The target was a dynein light chain from an unclassified Amoebophrya, possibly a single domain of the protein: MTDPEKKYLKAVIKNQEMPVNMIEDILDTSVKIMQECRTERDIADRLKKHVDAAYTPSWNVIVGKTFGSYITHETKRYVQFNIAHMSFLVWKCG

The starting binder was a nanobody (VHH): QVQLQESGGGLVQAGDSLRLSCAASGRTSDLQLVGWFRQAPGKEREFVAGIILNTGLTHYADFVKGRFTISRDNVKNTVYLQMNSLKPEDTAVYYCAADESVLSFSSRDYYDYWGQGTQVTVSS

Predicted complex (target, then binder):
Amino acid sequence: MTDPEKKYLKAVIKNQEMPVNMIEDILDTSVKIMQECRTERDIADRLKKHVDAAYTPSWNVIVGKTFGSYITHETKRYVQFNIAHMSFLVWKCG
Amino acid sequence: QVQLQESGGGLVQAGDSLRLSCAASGRTSDLQLVGWFRQAPGKEREFVAGIILNTGLTHYADFVKGRFTISRDNVKNTVYLQMNSLKPEDTAVYYCAADESVLSFSSRDYYDYWGQGTQVTVSS
């Protein structure tokens, strides 16, 4: 049983320090959000709301086609990944 | 496309070790996730272990933690499953599976490519 929408959205983890179950939740949620939202800002907003609710605040999310970053994150609360051509950085600090 | 070939199965006694290999060929540069699944007679295929090829991040089913180790050799396009302290309950056909995406380690529905399987039989 395969989700056809999942097959069209390729996810690649670029870097991480995060429990596997949390990574899977964030990736699955991000794919669903991308199917519903059209702008990077809306995607970032919805993803931040999800992780703040699921894993306690305060999370930060960057979504875009290309960006540089250098951040500080709490232990095991950092993941960088791509879905299709969109890049994501998700971390908790504070 | 991608072809996966398992090897290393066989008949062993309880307490023995085996190393399974999964060799990938074809268009392998886009693979991100490799997993091992197993299927005993009358049961569904169940997740054993998985590895993300570019990061080395691993995940194991609860029943195999401490006994099995998944590893990779990206130069050879091969993933290994080292199985130690084998039990009769580990008897199954072991399948290598792979995908170009990393959405879930443990759900077989998220793996597009599958090998033919290799039989592991552990006698008491």
């Amino acid at each position: 049983m395969t989700d056809p929408e999942k097959k069209y959205l390729k996810a690649v983890i670029k870097n991480q320090e995060m429990p596997v179950n949390m990574i899977e939740d964030i990736l699955d949620t991000s794919v669903k959000i991308m199917q519903e939202c059209r702008t990077e800002r809306d995607i970032a907003d919805r993803l931040k709301k999800h992780v703040d609710a699921a894993y306690t605040p305060s999370w930060n999310v960057i979504v875009g086609k290309t960006f540089g970053s250098y951040i500080t994150h709490e232990t095991k609360r950092y993941v960088q990944f791509n879905i299709a051509h969109m890049s994501f950085l998700v971390w908790k600090c504070g | 496309q991608v072809q996966l070939q398992e090897s290393g199965g066989g008949l062993v006694q309880a307490g023995d070790s085996l190393r399974l290999s999964c060799a990938a060929s074809g268009r392998t540069s886009d693979l991100q996730l490799v997993g091992w699944f197993r299927q005993a007679p009358g049961k569904e295929r169940e997740f054993v272990a998985g590895i993300i090829l570019n990061t080395g991040l691993t995940h194991y089913a609860d029943f195999v933690k401490g006994r099995f180790t998944i590893s990779r050799d990206n130069v050879k396009n091969t993933v290994y499953l080292q199985m130690n302290s084998l039990k009769p309950e580990d008897t199954a056909v072991y399948y290598c599976a792979a995908d170009e995406s990393v959405l879930s380690f443990s759900s077989r529905d998220y793996y597009d490519y599958w090998g033919q399987g290799t039989q592991v039989t552990v006698s008491s």

The site comprised a target strand (A11 to N15, continuing through Q16), a helical face (V20, I23, E24, L27, D28 and V31) and a lysine-rich stretch near the N terminus. At the start, the binder's CDR3 paired its backbone with target A11 and reached the helix and the lysines, CDR2 lay against target I13, Q16 and V20, and CDR1 touched target V12. Residues are numbered sequentially along each chain, without an antibody numbering scheme. All structures and outcomes were computed, and none was measured.

The first variant combined S101→T, V102→F, L103→I and D109→Y in CDR3 and ranked level with the start, which remained the running best. Binder F102 kept the contacts of valine and extended to target E24 and L27. However, T101 lost the hydrogen bond to the backbone of target A11, I103 moved from target A11 to D28, and Y109 exchanged a bond to target K6 for packing against M1. Gains and losses may have cancelled.

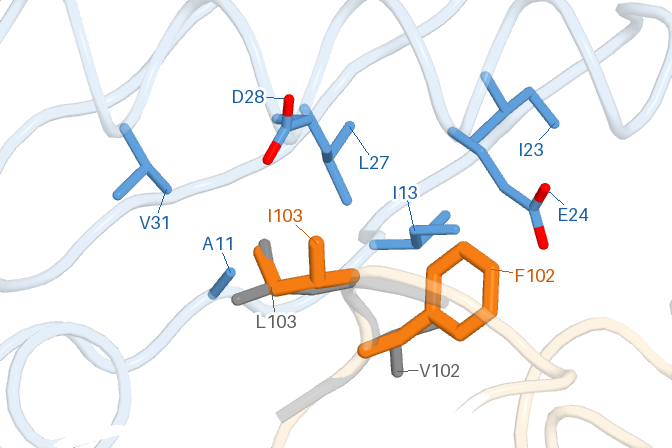
L103→I and V102→F near target A11, I13, E24, L27 and D28, with old side chains in gray, new ones in orange and target residues in blue. The close-ups each come from a single predicted structure, whose polar contacts are dashed; some don't hold up in repeat predictions, and the text doesn't count them.

With T55→K, L103→T, S106→H and D109→N, predicted affinity fell. The first three residues made hydrogen bonds to target N15 and Q16, A11, and E24, respectively, while N109 lost the bond to target K6. The nanobody also shifted, rearranging its CDR2 contacts with target I13 and Q16. The new polar contacts apparently did not compensate, and the set was discarded.

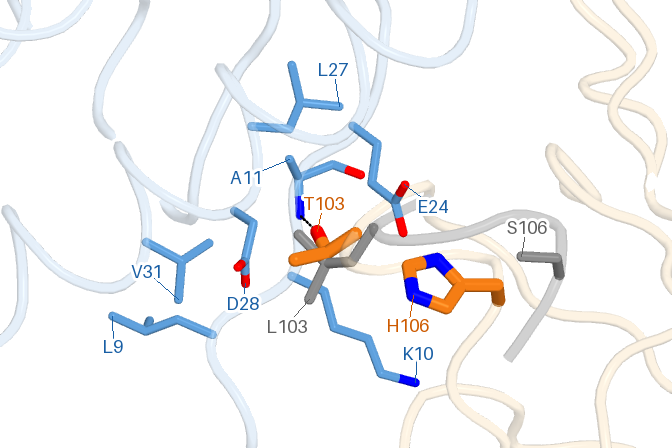
L103→T and S106→H beside target A11, E24, L27 and V31.

The single substitution L103→F was expected to enhance affinity and became the running best. Leucine had rested on target A11, whereas phenylalanine touched both A11 and V31. The larger ring probably spanned the nonpolar space between strand and helix more fully.

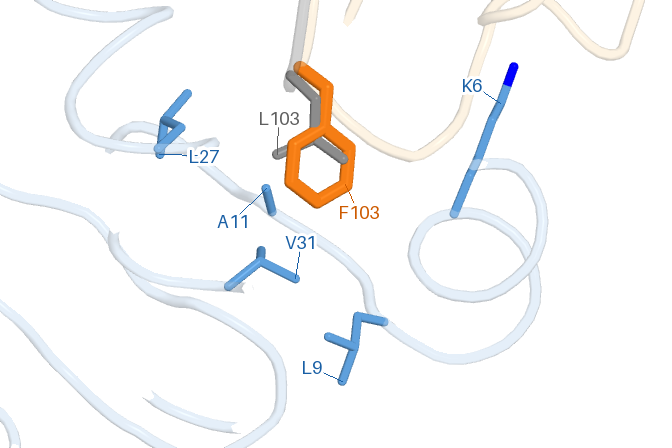
L103→F among target K6, L9, A11, L27 and V31.

A variant carrying D30→G, I52→Y, F105→D and D109→G ranked far lower and was dropped. It could not be placed reliably on the target, so only the old contacts offered clues. The two original aspartates had been peripheral, while binder I52 and F105 had covered target I13 and V20. Crowding at 52 or a charge at 105 could each have disrupted this hydrophobic packing.

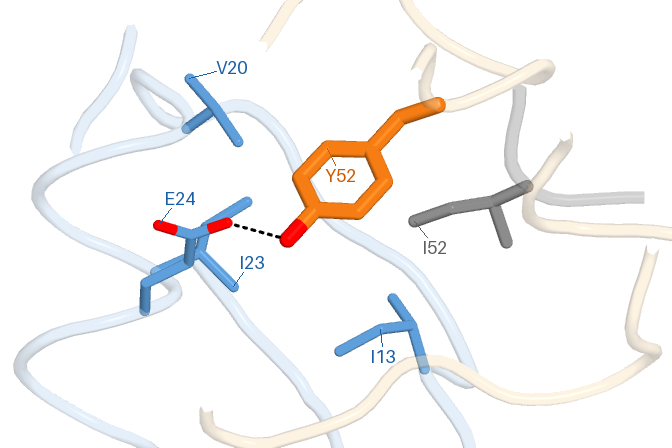
I52→Y near target I13, V20, I23 and E24.

On introducing V102→Y, predicted affinity rose sharply, and the substitution joined F103 in the running best. Tyrosine preserved the backbone pairing with target A11 and the contact with I13, added packing against target E24 and L27, and hydrogen-bonded to E24. Binder Q32 also gained bonds to the strand backbone, although binder I52 left target I13. An aromatic ring with a polar tip seemed well matched to a hydrophobic surface bordered by a carboxylate.

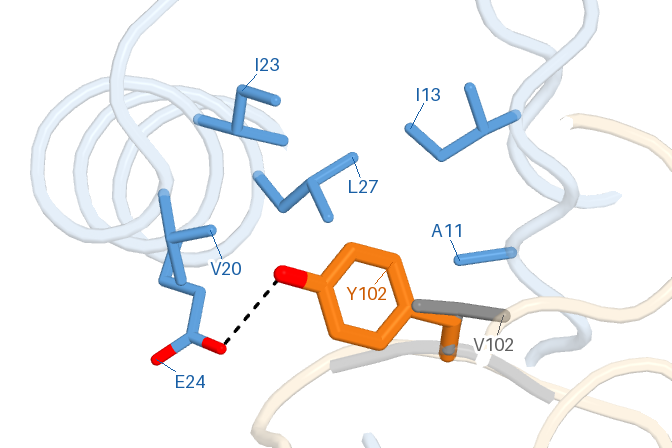
V102→Y among target A11, I13, E24 and L27.

S104→R left predicted affinity essentially unchanged and was not retained. Serine had only grazed target E24, while arginine lay against it, bonded to its backbone and formed a salt bridge with target D28. The cost of desolvating and ordering a long charged side chain may have offset these contacts.

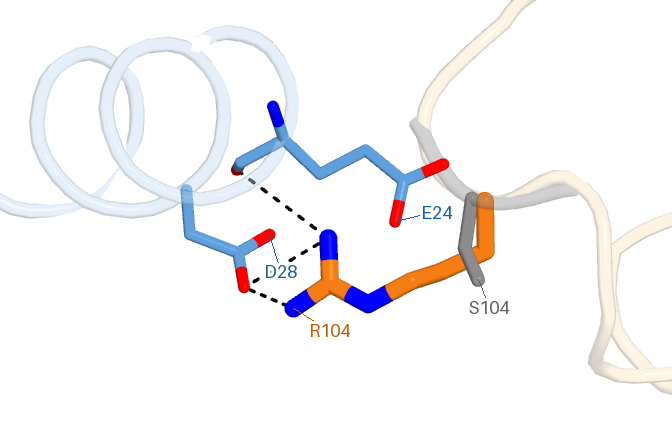
S104→R beside target E24 and D28.

Together, Y102→V, F103→L, F105→L and D109→N were predicted to destabilize the complex greatly, so the running best stood. V102 kept only its backbone pairing, L103 fell short of target L27 and V31, and binder Q32 lost its bonds to the strand. L105 still contacted target V20 and E24, and position 109 stayed marginal. Undoing the two earlier aromatic gains was the likeliest cause, though F105→L may have contributed.

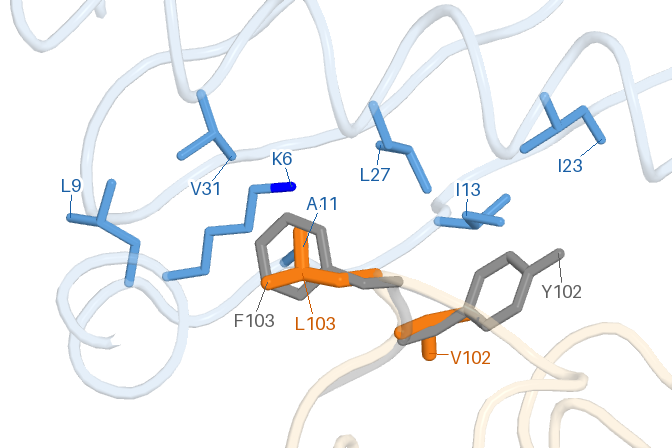
F103→L and Y102→V near target A11, I13, L27 and V31.

Alone, D109→N ranked about the same as the running best and was not kept. Aspartate had brushed target T2 and K7, and asparagine made no persistent contact. The charge appeared to matter little, which suggested that it was not behind the preceding loss.

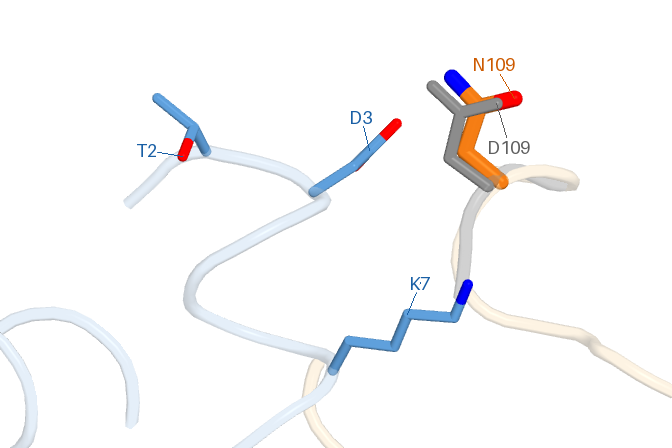
D109→N near target T2, D3 and K7.

The combination of Q32→R, I52→L, N54→S and D99→Y ranked higher and became the running best. L52 restored packing against target I13, and Y99, replacing an unengaged aspartate, lay against target K7 and bonded to its backbone. S54 preserved the bond to the backbone of target I13, while R32 stayed on target V12 but lost glutamine's hydrogen bonds. Elsewhere, binder E100 gained a salt bridge with target K10, from which binder S101 withdrew, and binder T55 and Y110 settled against target I13 and K7, respectively. Broader coverage of the site may have explained the gain, but no substitution could be credited alone.

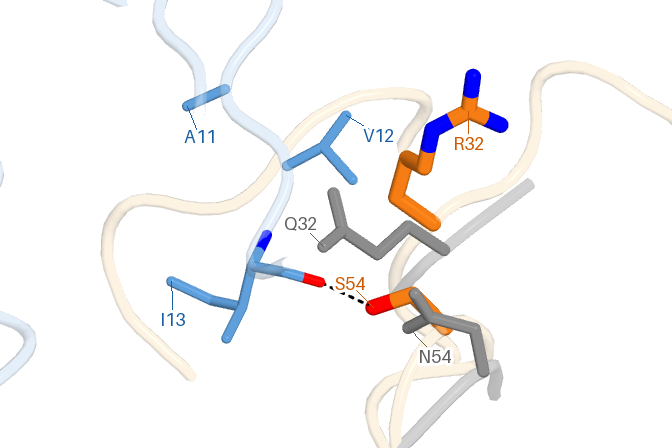
Q32→R and N54→S along target A11, V12 and I13.

F105→N was expected to reduce affinity severely and was rejected. Phenylalanine had covered target V20 while its backbone bonded to target E24, and with asparagine no dependable binding geometry emerged. A small amide was probably a poor replacement for that hydrophobic surface.

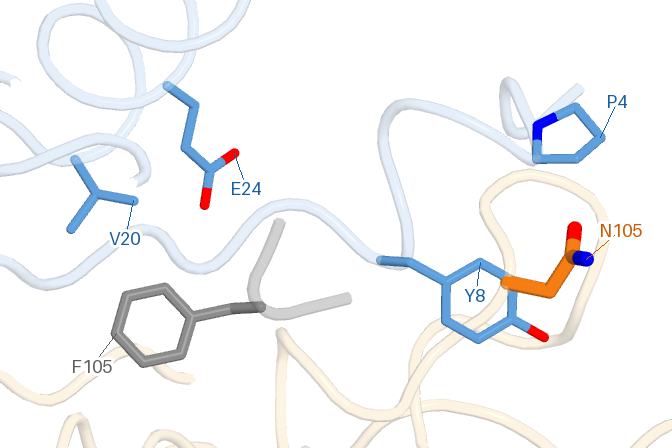
F105→N, overlaid on the earlier pose, with target P4, Y8, V20 and E24.

Predicted affinity fell steeply with Y110→R, which was also set aside. Tyrosine had packed against target T2 and K7 and hydrogen-bonded to K6. The variant's placement was uncertain, but removing the ring and bringing a positive charge near two lysines were both plausible penalties.

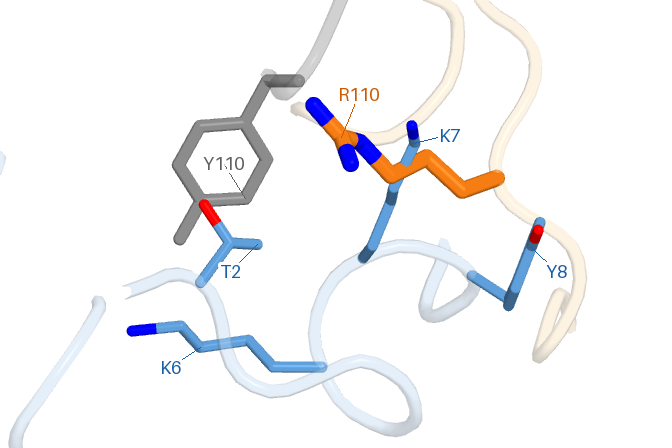
Y110→R, overlaid on the earlier pose, with target T2, K6, K7 and Y8.

The variant with R32→I, S54→I, S101→M and Y102→H ranked far below the running best and gave no trustworthy model of the complex. It removed both serines that had bonded to the target backbone, at I13 and at L9 and A11, along with the tyrosine linking strand and helix. Any of these losses, or the change beside target V12, could have been responsible.

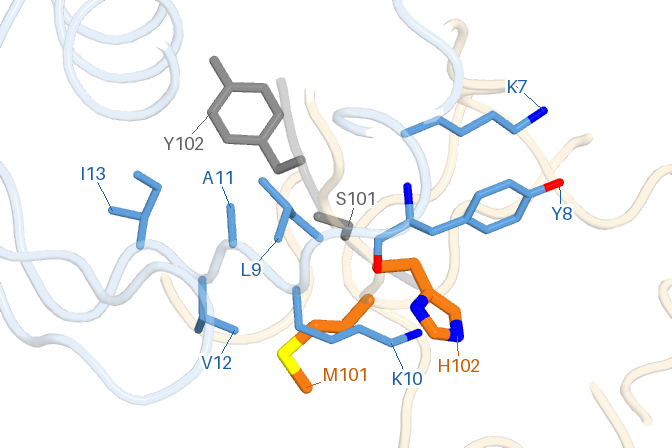
Y102→H and S101→M, overlaid on the earlier pose, along target K7 to I13.

F105→R was predicted to destabilize the complex markedly, and phenylalanine stayed. As with asparagine, the binding mode was unresolved. Arginine is large, so bulk alone seemed insufficient, and the contact with target V20 probably called for a nonpolar side chain.

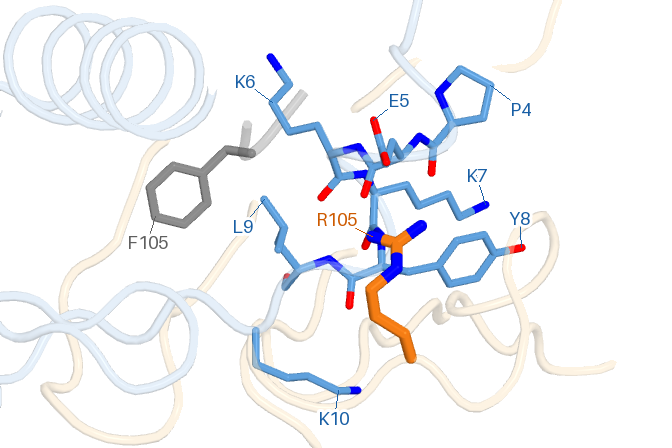
F105→R, overlaid on the earlier pose, with target P4 to K10.

The substitution F103→L ranked lower and was not adopted. In the running best, the ring touched target K6, L9, A11, L27 and V31, whereas leucine retained only K6. Binder Y110 also lost its hydrogen bond to that lysine. This mirrored the earlier gain from phenylalanine and supported the inference that its reach mattered.

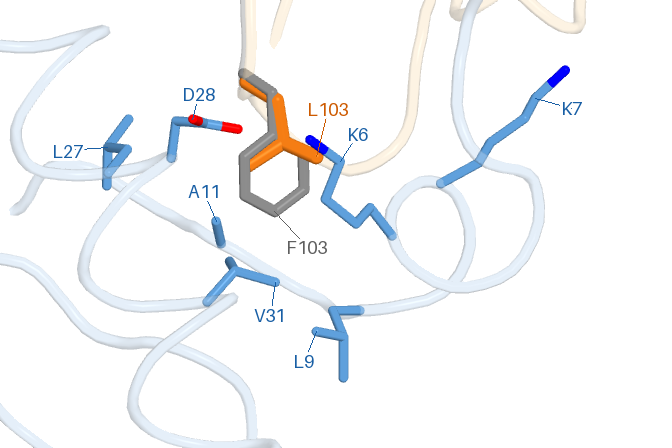
F103→L among target K6, L9, A11, L27 and V31.

With F103→I, predicted affinity fell a long way, leaving the running best unchanged. Isoleucine only skimmed the pocket that phenylalanine had filled, and binder Y110 lost both its bond to target K6 and its packing against K7. Hydrophobicity alone appeared inadequate, and branching next to the backbone may have fitted less well here than leucine's shape.

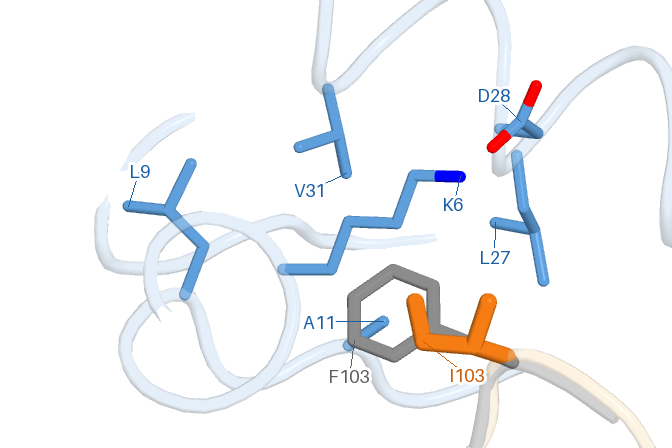
F103→I among target K6, L9, A11, L27 and V31.

Combining H59→Y, S101→F, F103→M and S104→K was expected to reduce affinity greatly, and the set was not kept. No reliable complex was obtained. Loss of the ring at 103 and of the hydroxyl at 101 were reasonable suspects, but their effects could not be separated from the changes beside target V20 and E24.

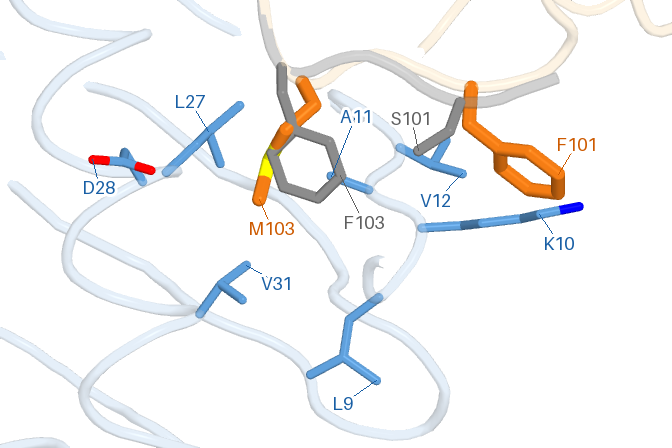
F103→M and S101→F near target L9, K10, A11, L27 and V31.

The best design overall carried Q32→R, I52→L, N54→S, D99→Y, V102→Y and L103→F. It ranked far higher than the start, and its interface was predicted with confidence.

Its sequence was: QVQLQESGGGLVQAGDSLRLSCAASGRTSDLRLVGWFRQAPGKEREFVAGILLSTGLTHYADFVKGRFTISRDNVKNTVYLQMNSLKPEDTAVYYCAAYESYFSFSSRDYYDYWGQGTQVTVSS

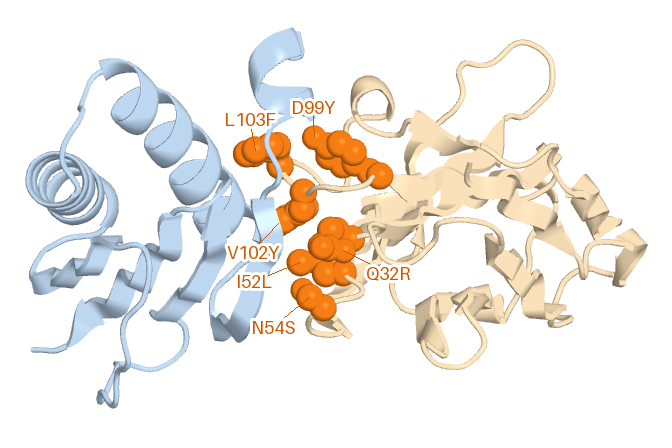
The final complex, with the target in pale blue, the binder in pale orange and side chains that differ from the start as orange spheres.

Taken together, the predictions favored a binder whose CDR3 paired with the target strand at A11 and laid aromatic side chains between that strand and the helix. The clearest gains came from tyrosine at 102, against target I13, E24 and L27, and phenylalanine at 103, reaching from target A11 to V31. They also favored keeping binder F105 over target V20 and binder Y110 beside target K6 and K7. Support for small hydrogen-bonding residues at 54 and 101, and for binder R32, L52 and Y99, was less direct because these positions changed only in groups. The predictions argued against aliphatic replacements at 103, polar or charged residues at 105 and arginine at 110, while an added salt bridge at 104 or removal of the charge at 109 brought no expected benefit.